A protein surface made of acidic side chains, small residues and exposed backbone poses an awkward chemical problem. It offers little grease to bury, and every polar group that a binder covers must give up its water. The site considered here, on an N-acetyltransferase from Cryobacterium, was of this kind, comprising the end of a helix, the loop after it and a strand near the N-terminus. The binder was a 116-residue nanobody. All structures and binding outcomes described here were computed from models of the two proteins together, and none was measured.

Target sequence: MAHEFAHEPDDRRYTLRVDGQLACIVDYAINGNIIALTRTYTQPPQRGHGYAAELVEFAVTDIEATTDYRIVSSCWYVSAWFERHPERTGLLAR

Starting nanobody: EVQLVESGGGLVQAGGSLRLSCAASGSISSFKRMGWYRQAPGKQRVVVASITSDGRTVYSNSVKGRFTISRDNAKNTVYLQMNSLKPEDTAVYYCWLLSRSNRQYWGQGTQVTVSS

Backbone model:
């Protein structure tokens, strides 16, 4: 299965497409030096495959690699993701 | 204006290695970050690795443990050592620089093709 990660800045989101179908999104809002990850959504038929975790990993890595933004978690899933990845929590304290 | 010149791309068999170089020239006194993106056919350009001016590195999960980014500050050059190459690494690799004034600069790209 082809996993295609994308950053769609005009829509202020990150996406994962699987075999051409939109499977998962992470929405964000930027305010000053803060990027708030505001919503994580997986399409119902695509649930149960770990796609949200893959996409959050992609988004967090892209933000870390390309910006100085501080990440704010405004979504339960993203907060839980950071709890499972304590080595990445420095991004919440930038 | 800043110019970025990539070199080191080519054709290599799976399991092989390549080393990319990117030299920055022009009106640059310092940078915040330099790095590499890649773009496979029909896909978006995505980050591979970056390095800050103080040496902190970030890697995408797909290349962790196989690729190493490094720099030579005296020459304003960044390198990407690519080991254990896979056909999935086939892409145009672009050098990228983020200046202290938050301007982004891109190289012309260098093709990397990994045959099975």
């Amino acid at each position: 299965m082809a996993h295609e990660f994308a950053h769609e800045p005009d829509d202020r989101r990150y996406t994962l497409r699987v075999d051409g179908q939109l499977a998962c999104i992470v929405d964000y809002a930027i305010n000053g030096n803060i990027i708030a990850l505001t919503r994580t959504y997986t399409q119902p038929p695509q649930r149960g495959h770990g796609y949200a975790a893959e996409l959050v990993e992609f988004a967090v890595t892209d933000i870390e690699a390309t910006t100085d933004y501080r990440i704010v978690s405004s979504c339960w899933y993203v907060s839980a993701w950071f709890e499972r990845h304590p080595e990445r929590t420095g991004l919440l304290a930038r | 204006e800043v110019q970025l010149v990539e070199s080191g791309g080519g054709l290599v068999q799976a399991g092989g290695s390549l080393r990319l170089s990117c030299a920055a020239s022009g009106s640059i006194s310092s940078f915040k970050r330099m790095g590499w993106y890649r773009q496979a056919p029909g896909k978006q350009r995505v980050v591979v690795a970056s390095i800050t001016s103080d040496g902190r590195t970030v890697y995408s999960n797909s290349v962790k443990g196989r690729f190493t980014i490094s720099r030579d500050n005296a020459k304003n050059t960044v390198y990407l050592q690519m080991n254990s190459l896979k056909p999935e690494d086939t892409a145009v690799y672009y050098c990228w620089l983020l200046s202290r004034s938050n301007r982004q600069y891109w190289g012309q790209g260098t093709q990397v093709t990994v045959s099975s």

Residues are numbered sequentially along each chain, without an antibody numbering scheme. In the starting model, the nanobody's CDR loops and framework surrounded target residues Glu64 to Asp68, while other framework residues reached Glu57 and Phe58 in the helix and Glu4, Ala6 and His7 in the strand. Each round mutated the working design, the best one up to that point, and was compared with it.

## Round 1: position 33

Changing arginine 33 to methionine in CDR1 was predicted to weaken binding greatly. The arginine had formed a salt bridge with target Asp68, hydrogen-bonded to the backbone of Glu64 and Thr67, and rested against Ala65 and Thr66, though it also lay near the like charge of target Arg94. Methionine is long but has no charge or hydrogen-bond donor, which probably explains why the variant could not be placed reliably. Arg33 stayed.

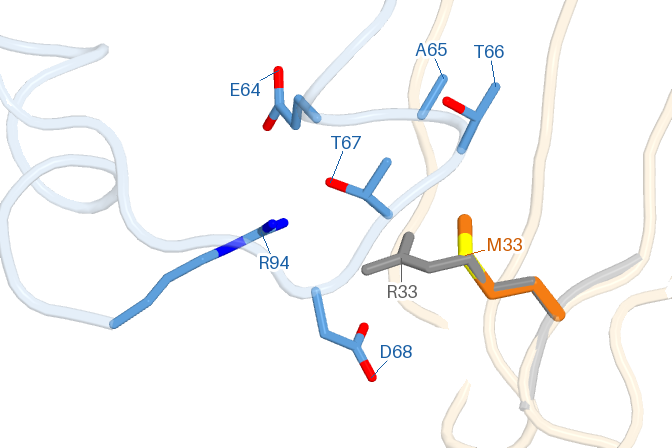
Arginine 33 to methionine, laid onto the earlier pose beside target Glu64 to Asp68 and Arg94, with the old side chain gray, the new one orange and target residues blue. In every panel, a dashed line is a polar contact in that particular model; only those that persist from model to model count as bonds in the text.

## Round 2: position 50

With serine 50 to arginine in CDR2, predicted affinity fell sharply. The serine had sat against target Ala65 and hydrogen-bonded to its backbone. No dependable complex emerged with arginine, suggesting that this close approach left no room for a long side chain. The mutation was discarded.

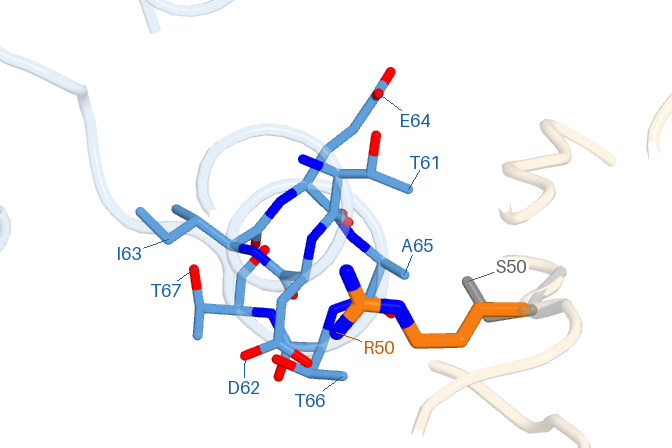
Serine 50 to arginine, laid onto the earlier pose beside target Thr61 to Thr67.

## Round 3: position 58

Mutating valine 58 to lysine, also in CDR2, caused a large fall in predicted affinity. Valine had lain against target Glu64 and Ala65. A lysine might have paired with that glutamate, but the model settled on no convincing arrangement. A compact nonpolar contact apparently suited the helix surface better than a flexible charge, and Val58 remained.

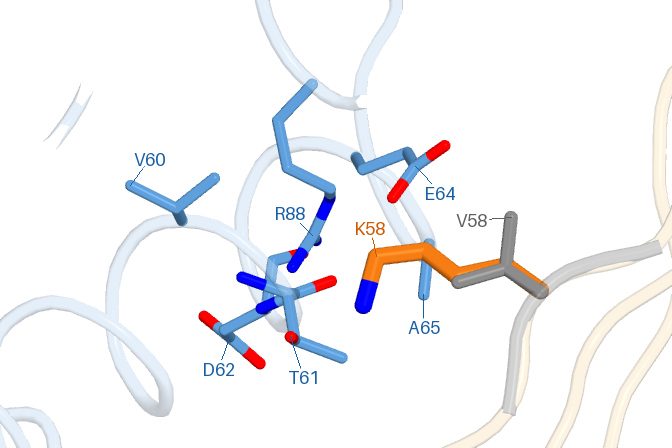
Valine 58 to lysine, laid onto the earlier pose near target Thr61, Glu64, Ala65 and Arg88.

## Round 4: positions 33 and 58

Together, arginine 33 to glycine and valine 58 to leucine were predicted to weaken binding severely. Glycine removed the side chain that had reached target Asp68, while leucine added bulk beside Glu64 and Ala65. The variant had no reliable binding geometry, and the two effects could not be separated. Neither mutation was kept.

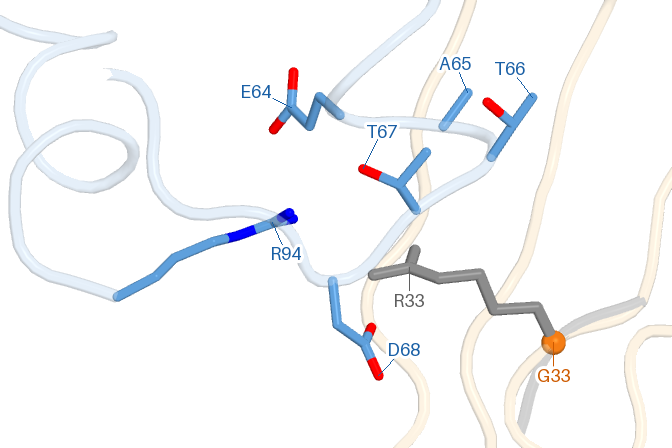
Arginine 33 to glycine, laid onto the earlier pose beside target Glu64 to Asp68 and Arg94.

## Round 5: position 33

Predicted affinity dropped steeply with arginine 33 to glutamine. Glutamine can donate hydrogen bonds, but it is shorter than arginine and cannot form a salt bridge with target Asp68. The complex became uncertain, implying that polarity alone was insufficient, and the working design stood.

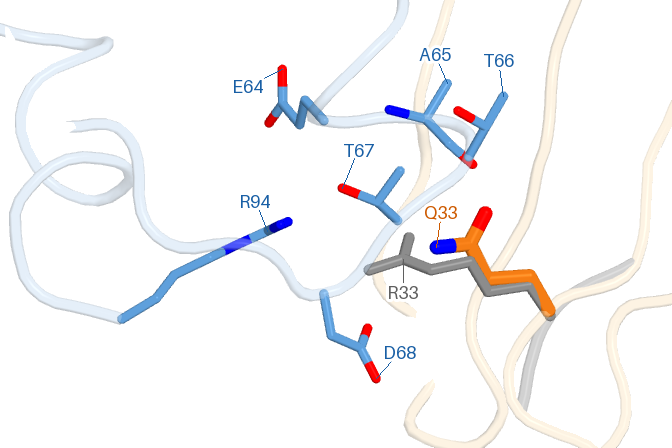
Arginine 33 to glutamine, laid onto the earlier pose beside target Glu64 to Asp68 and Arg94.

## Round 6: position 52

Changing threonine 52 to arginine in CDR2 was predicted to strengthen binding. The threonine had made no consistent contact, and the arginine's only notable neighbor was target Arg94, a like charge. The contacts therefore did not explain the gain, although longer-range attraction to the acidic site was a possibility. Arg52 entered the working design.

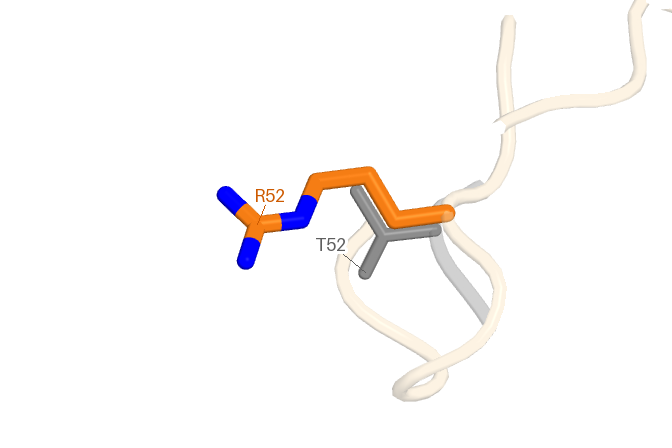
Threonine 52 to arginine, with no target residue close enough to be drawn.

## Round 7: position 53

Serine 53 to asparagine left predicted affinity essentially unchanged. Neither small polar side chain at this CDR2 position touched the target consistently, so the exchange had little to alter. Ser53 was retained.

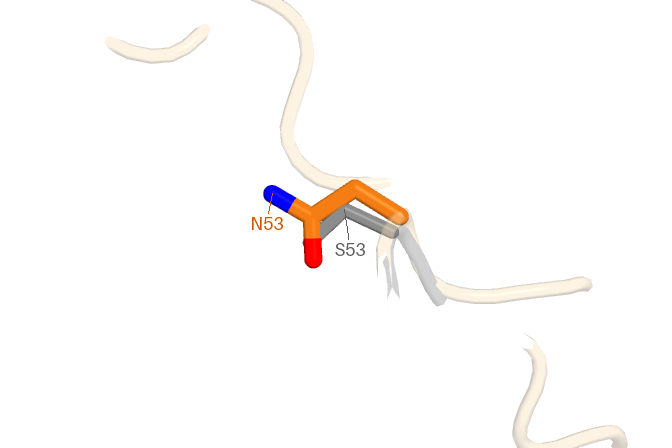
Serine 53 to asparagine, with no target residue close enough to be drawn.

## Round 8: position 58

Valine 58 to lysine, now in the presence of Arg52, was predicted to weaken binding greatly. In place of valine's contact with target Glu64 and Ala65, there was again no trustworthy complex. The preference for valine thus held in both backgrounds, and lysine was set aside.

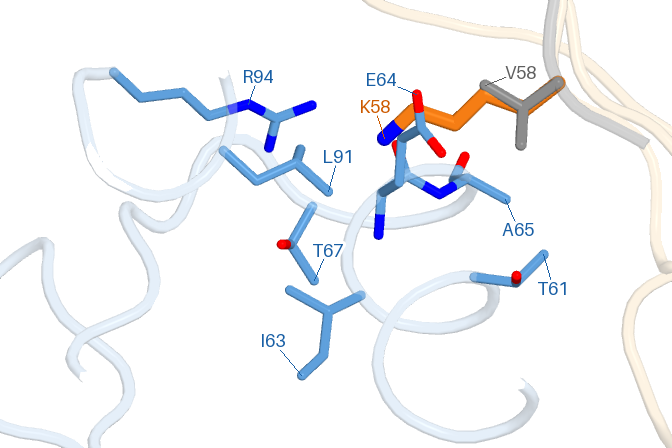
Valine 58 to lysine, laid onto the earlier pose near target Thr61, Glu64, Ala65 and Arg94.

## Round 9: positions 57 and 98

Predicted affinity rose when threonine 57 to glutamate in CDR2 was combined with leucine 98 to glutamine in CDR3. Binder position 57 made no lasting contact before or after. Leu98 had only grazed target Thr66, whereas the glutamine amide hydrogen-bonded to its backbone.

Nearby, binder Arg33 moved a backbone hydrogen bond from target Glu64 to Ala65 and stopped packing against Ala65, while binder Lys43 lost a salt bridge with target Glu4. The new Gln98 bond was a plausible source of the gain, but neither mutation was tested alone. Both were carried forward.

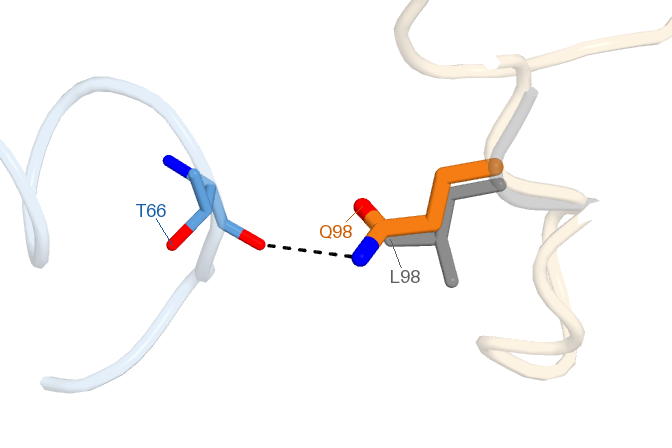
Leucine 98 to glutamine beside target Thr66.

## Round 10: position 100

Mutating arginine 100 to tyrosine in CDR3 made no appreciable difference to predicted binding. Neither residue engaged the target steadily, which probably explains why trading a charge for an aromatic ring mattered so little. The working design kept Arg100.

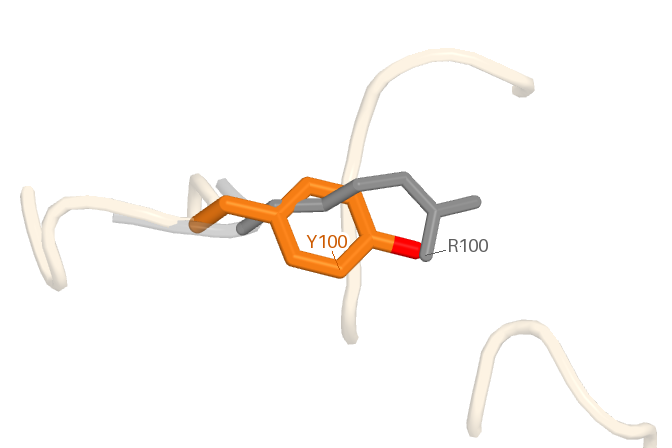
Arginine 100 to tyrosine, with no target residue close enough to be drawn.

## Round 11: positions 33 and 96

The pairing of arginine 33 to phenylalanine with tryptophan 96 to asparagine was predicted to weaken binding. Phenylalanine lay against target Thr67 and Asp68, but without arginine's salt bridge or hydrogen bonds. In CDR3, asparagine lost the contact that the broad tryptophan ring had made with Thr66.

Elsewhere, binder Gln98 lost its bond to Thr66, and Val46 left target Phe58. Binder Tyr37 gained contact with Thr66, and Arg52 hydrogen-bonded to the backbone of Glu64 and Thr67. These new contacts may have cushioned the loss, which could not be assigned to either mutation. Both were dropped.

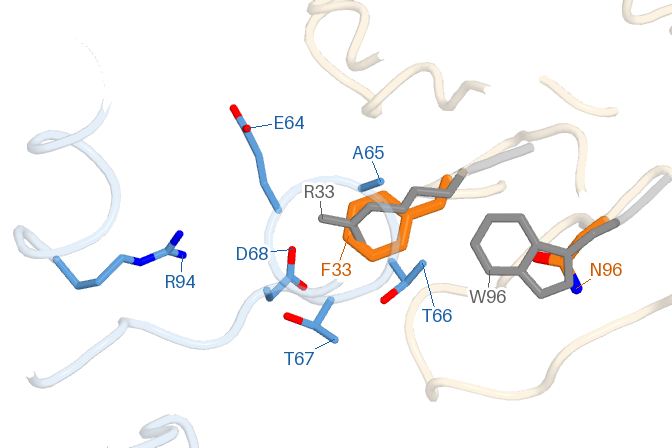
Arginine 33 to phenylalanine and tryptophan 96 to asparagine, with target Glu64 to Asp68 and Arg94.

## Round 12: position 104

With glutamine 104 to aspartate in CDR3, predicted affinity rose. Neither side chain made regular contact with the target, and the only change at the interface was the loss of binder Arg33's hydrogen bond to the Ala65 backbone. The contacts offered no explanation for the improvement. Asp104 joined the working design.

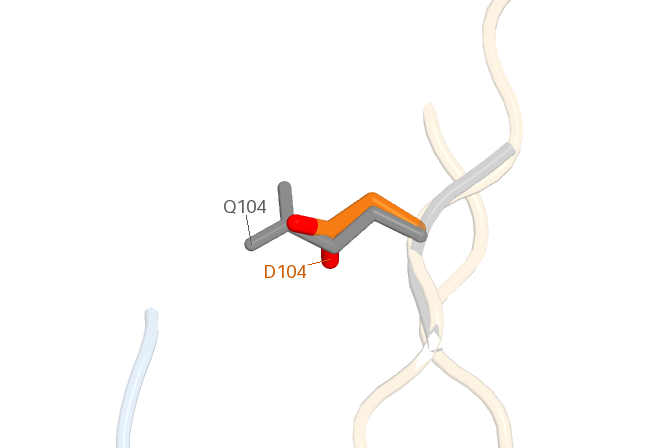
Glutamine 104 to aspartate, with no target residue close enough to be drawn.

## Round 13: position 33

Arginine 33 to isoleucine brought a large fall in predicted affinity. The arginine had lain along target Thr66 and Thr67, bonding to the Thr67 backbone and pairing with Asp68. Isoleucine kept only the contact with Thr66, and binder Gln98 lost its hydrogen bond. Binder Arg52 took up a salt bridge with Asp68 and backbone bonds to Glu64 and Thr67, but similar chemistry supplied from another position apparently could not compensate. The mutation was rejected.

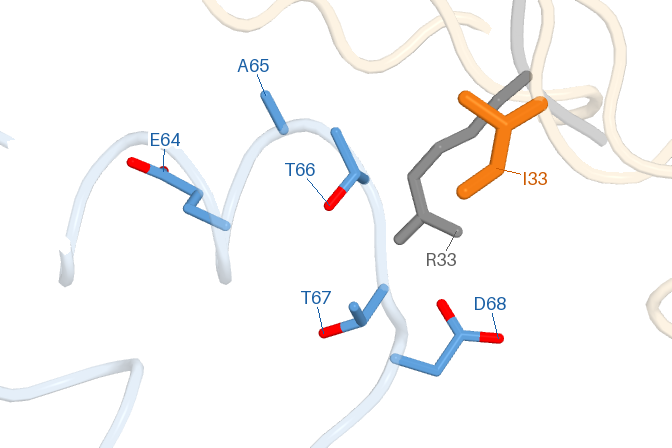
Arginine 33 to isoleucine beside target Glu64 to Asp68.

## Round 14: position 33

In the updated working design, arginine 33 to glutamine was predicted to weaken binding sharply. As in round 5, the neutral amide gave no reliable complex. The mutations gained since then had not made up for losing the charged link to target Asp68, so arginine remained.

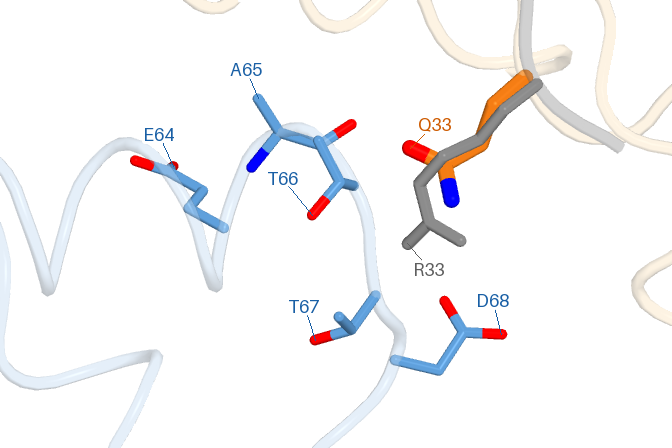
Arginine 33 to glutamine beside target Glu64 to Asp68.

## Round 15: position 33

Predicted affinity fell heavily with arginine 33 to asparagine. The variant could not be positioned with confidence, probably because this still shorter amide lacked both the reach to the target's Thr67 backbone and the charge to match Asp68. It was not adopted.

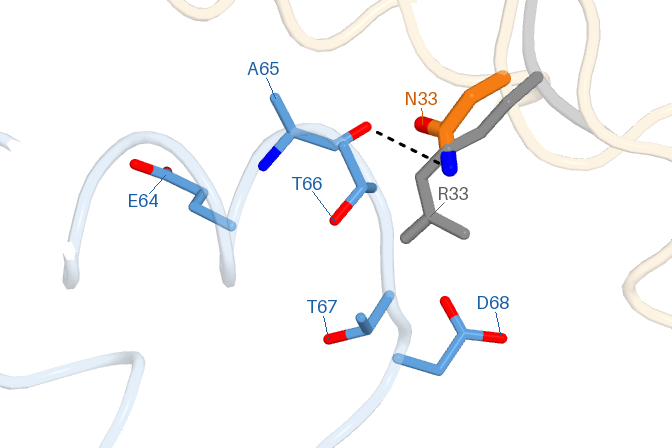
Arginine 33 to asparagine beside target Glu64 to Asp68.

## Round 16: position 33

Changing arginine 33 to threonine was predicted to weaken binding greatly. A short, branched side chain with one hydroxyl was unlikely to span target Thr66 to Asp68 as arginine had, and no well-defined complex resulted. The working design was unchanged.

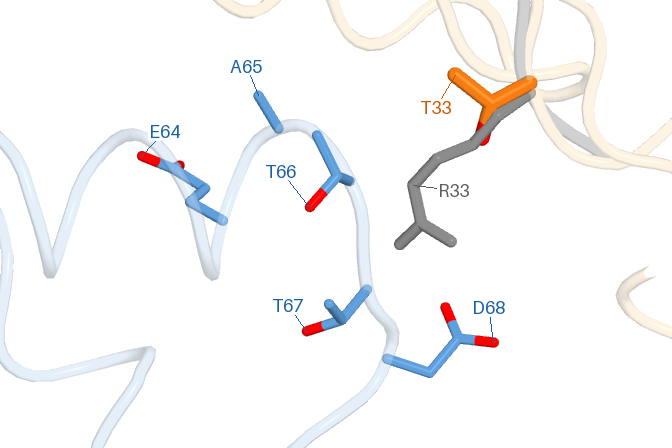
Arginine 33 to threonine, laid onto the earlier pose beside target Glu64 to Asp68.

## Round 17: position 52

Arginine 52 to asparagine lowered predicted affinity. Neither residue held a steady contact in this background, so direct interactions did not account for the loss. Arginine had now outperformed both threonine and asparagine here, which hinted at a benefit from its charge or reach. Arg52 stayed.

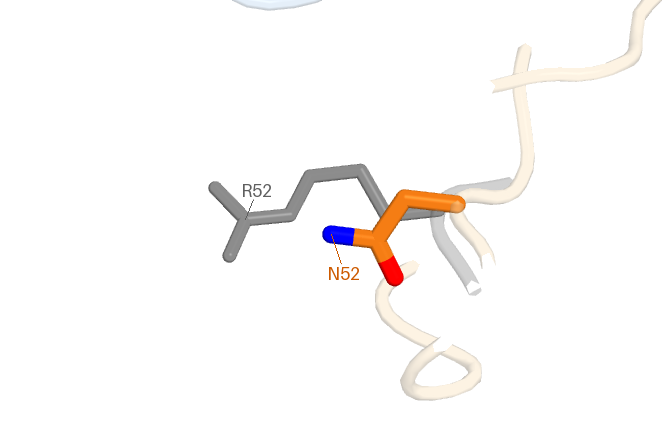
Arginine 52 to asparagine, with no target residue close enough to be drawn.

## Round 18: positions 32 and 33

Combining lysine 32 to aspartate with arginine 33 to serine was predicted to weaken binding severely. Both original CDR1 residues had formed salt bridges with target Asp68, and the mutations removed these while introducing a potentially repulsive charge. The nanobody adopted a different pose, with Asp32 against target Trp76 and hydrogen-bonded to its backbone, and Ser33 just brushing Ser74 to Trp76. The separate effects were unresolved, and neither mutation was retained.

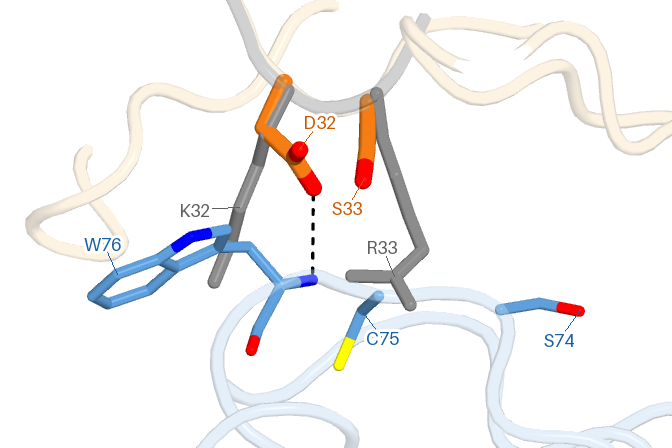
Lysine 32 to aspartate and arginine 33 to serine, with the old binder laid onto the new pose beside target Ser74, Cys75 and Trp76.

## The resulting design

The best design was the one from round 12, carrying threonine 52 to arginine, threonine 57 to glutamate, leucine 98 to glutamine and glutamine 104 to aspartate. It was predicted to bind far more strongly than the starting nanobody, although its interface was modeled with only moderate confidence.

Final nanobody: EVQLVESGGGLVQAGGSLRLSCAASGSISSFKRMGWYRQAPGKQRVVVASIRSDGREVYSNSVKGRFTISRDNAKNTVYLQMNSLKPEDTAVYYCWLQSRSNRDYWGQGTQVTVSS

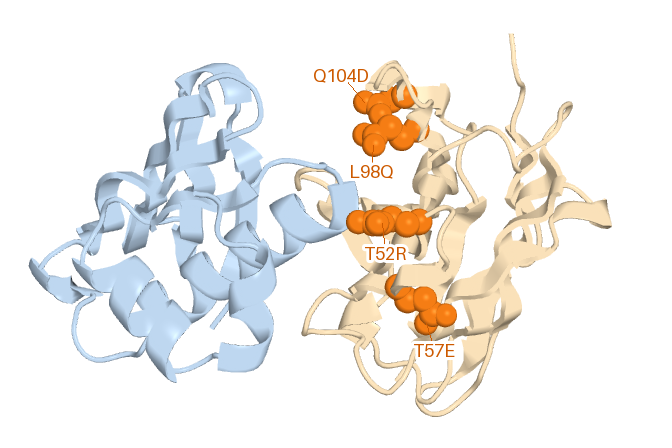
The whole final complex, with the target pale blue, the binder pale orange and side chains that differ from the start as orange spheres.

## What the target asked of a binder

Above all, the predictions favored arginine at binder position 33, long enough to lie along target Thr66 and Thr67 and able to bond to both the backbone and Asp68. Lys32 supplied a second salt bridge to Asp68. Against the helix end, they favored compact side chains: Ser50 at Ala65, and Val58 at Glu64 and Ala65. Target Thr66 was met by the Trp96 ring and the Gln98 amide, though neither was varied alone, nor was Lys32.

The framework contacts were never mutated, so their importance remained untested. They placed binder Lys43 on target Glu4, Gln44 on Ala6 and His7, Val46 on Phe58, Val47 on Ala65 and Thr66, and Asn61 on the target's Glu57. Binder Arg52 and Asp104 were favored without steady contacts, binder Glu57 was retained only as part of a pair, and the exchanges at positions 53 and 100 were neutral.

The predictions argued against neutral replacements for Arg33 and against long cationic side chains at positions 50 and 58. Although the site was acidic, added positive charge was not a general remedy, and the modeled benefit depended on where it was placed.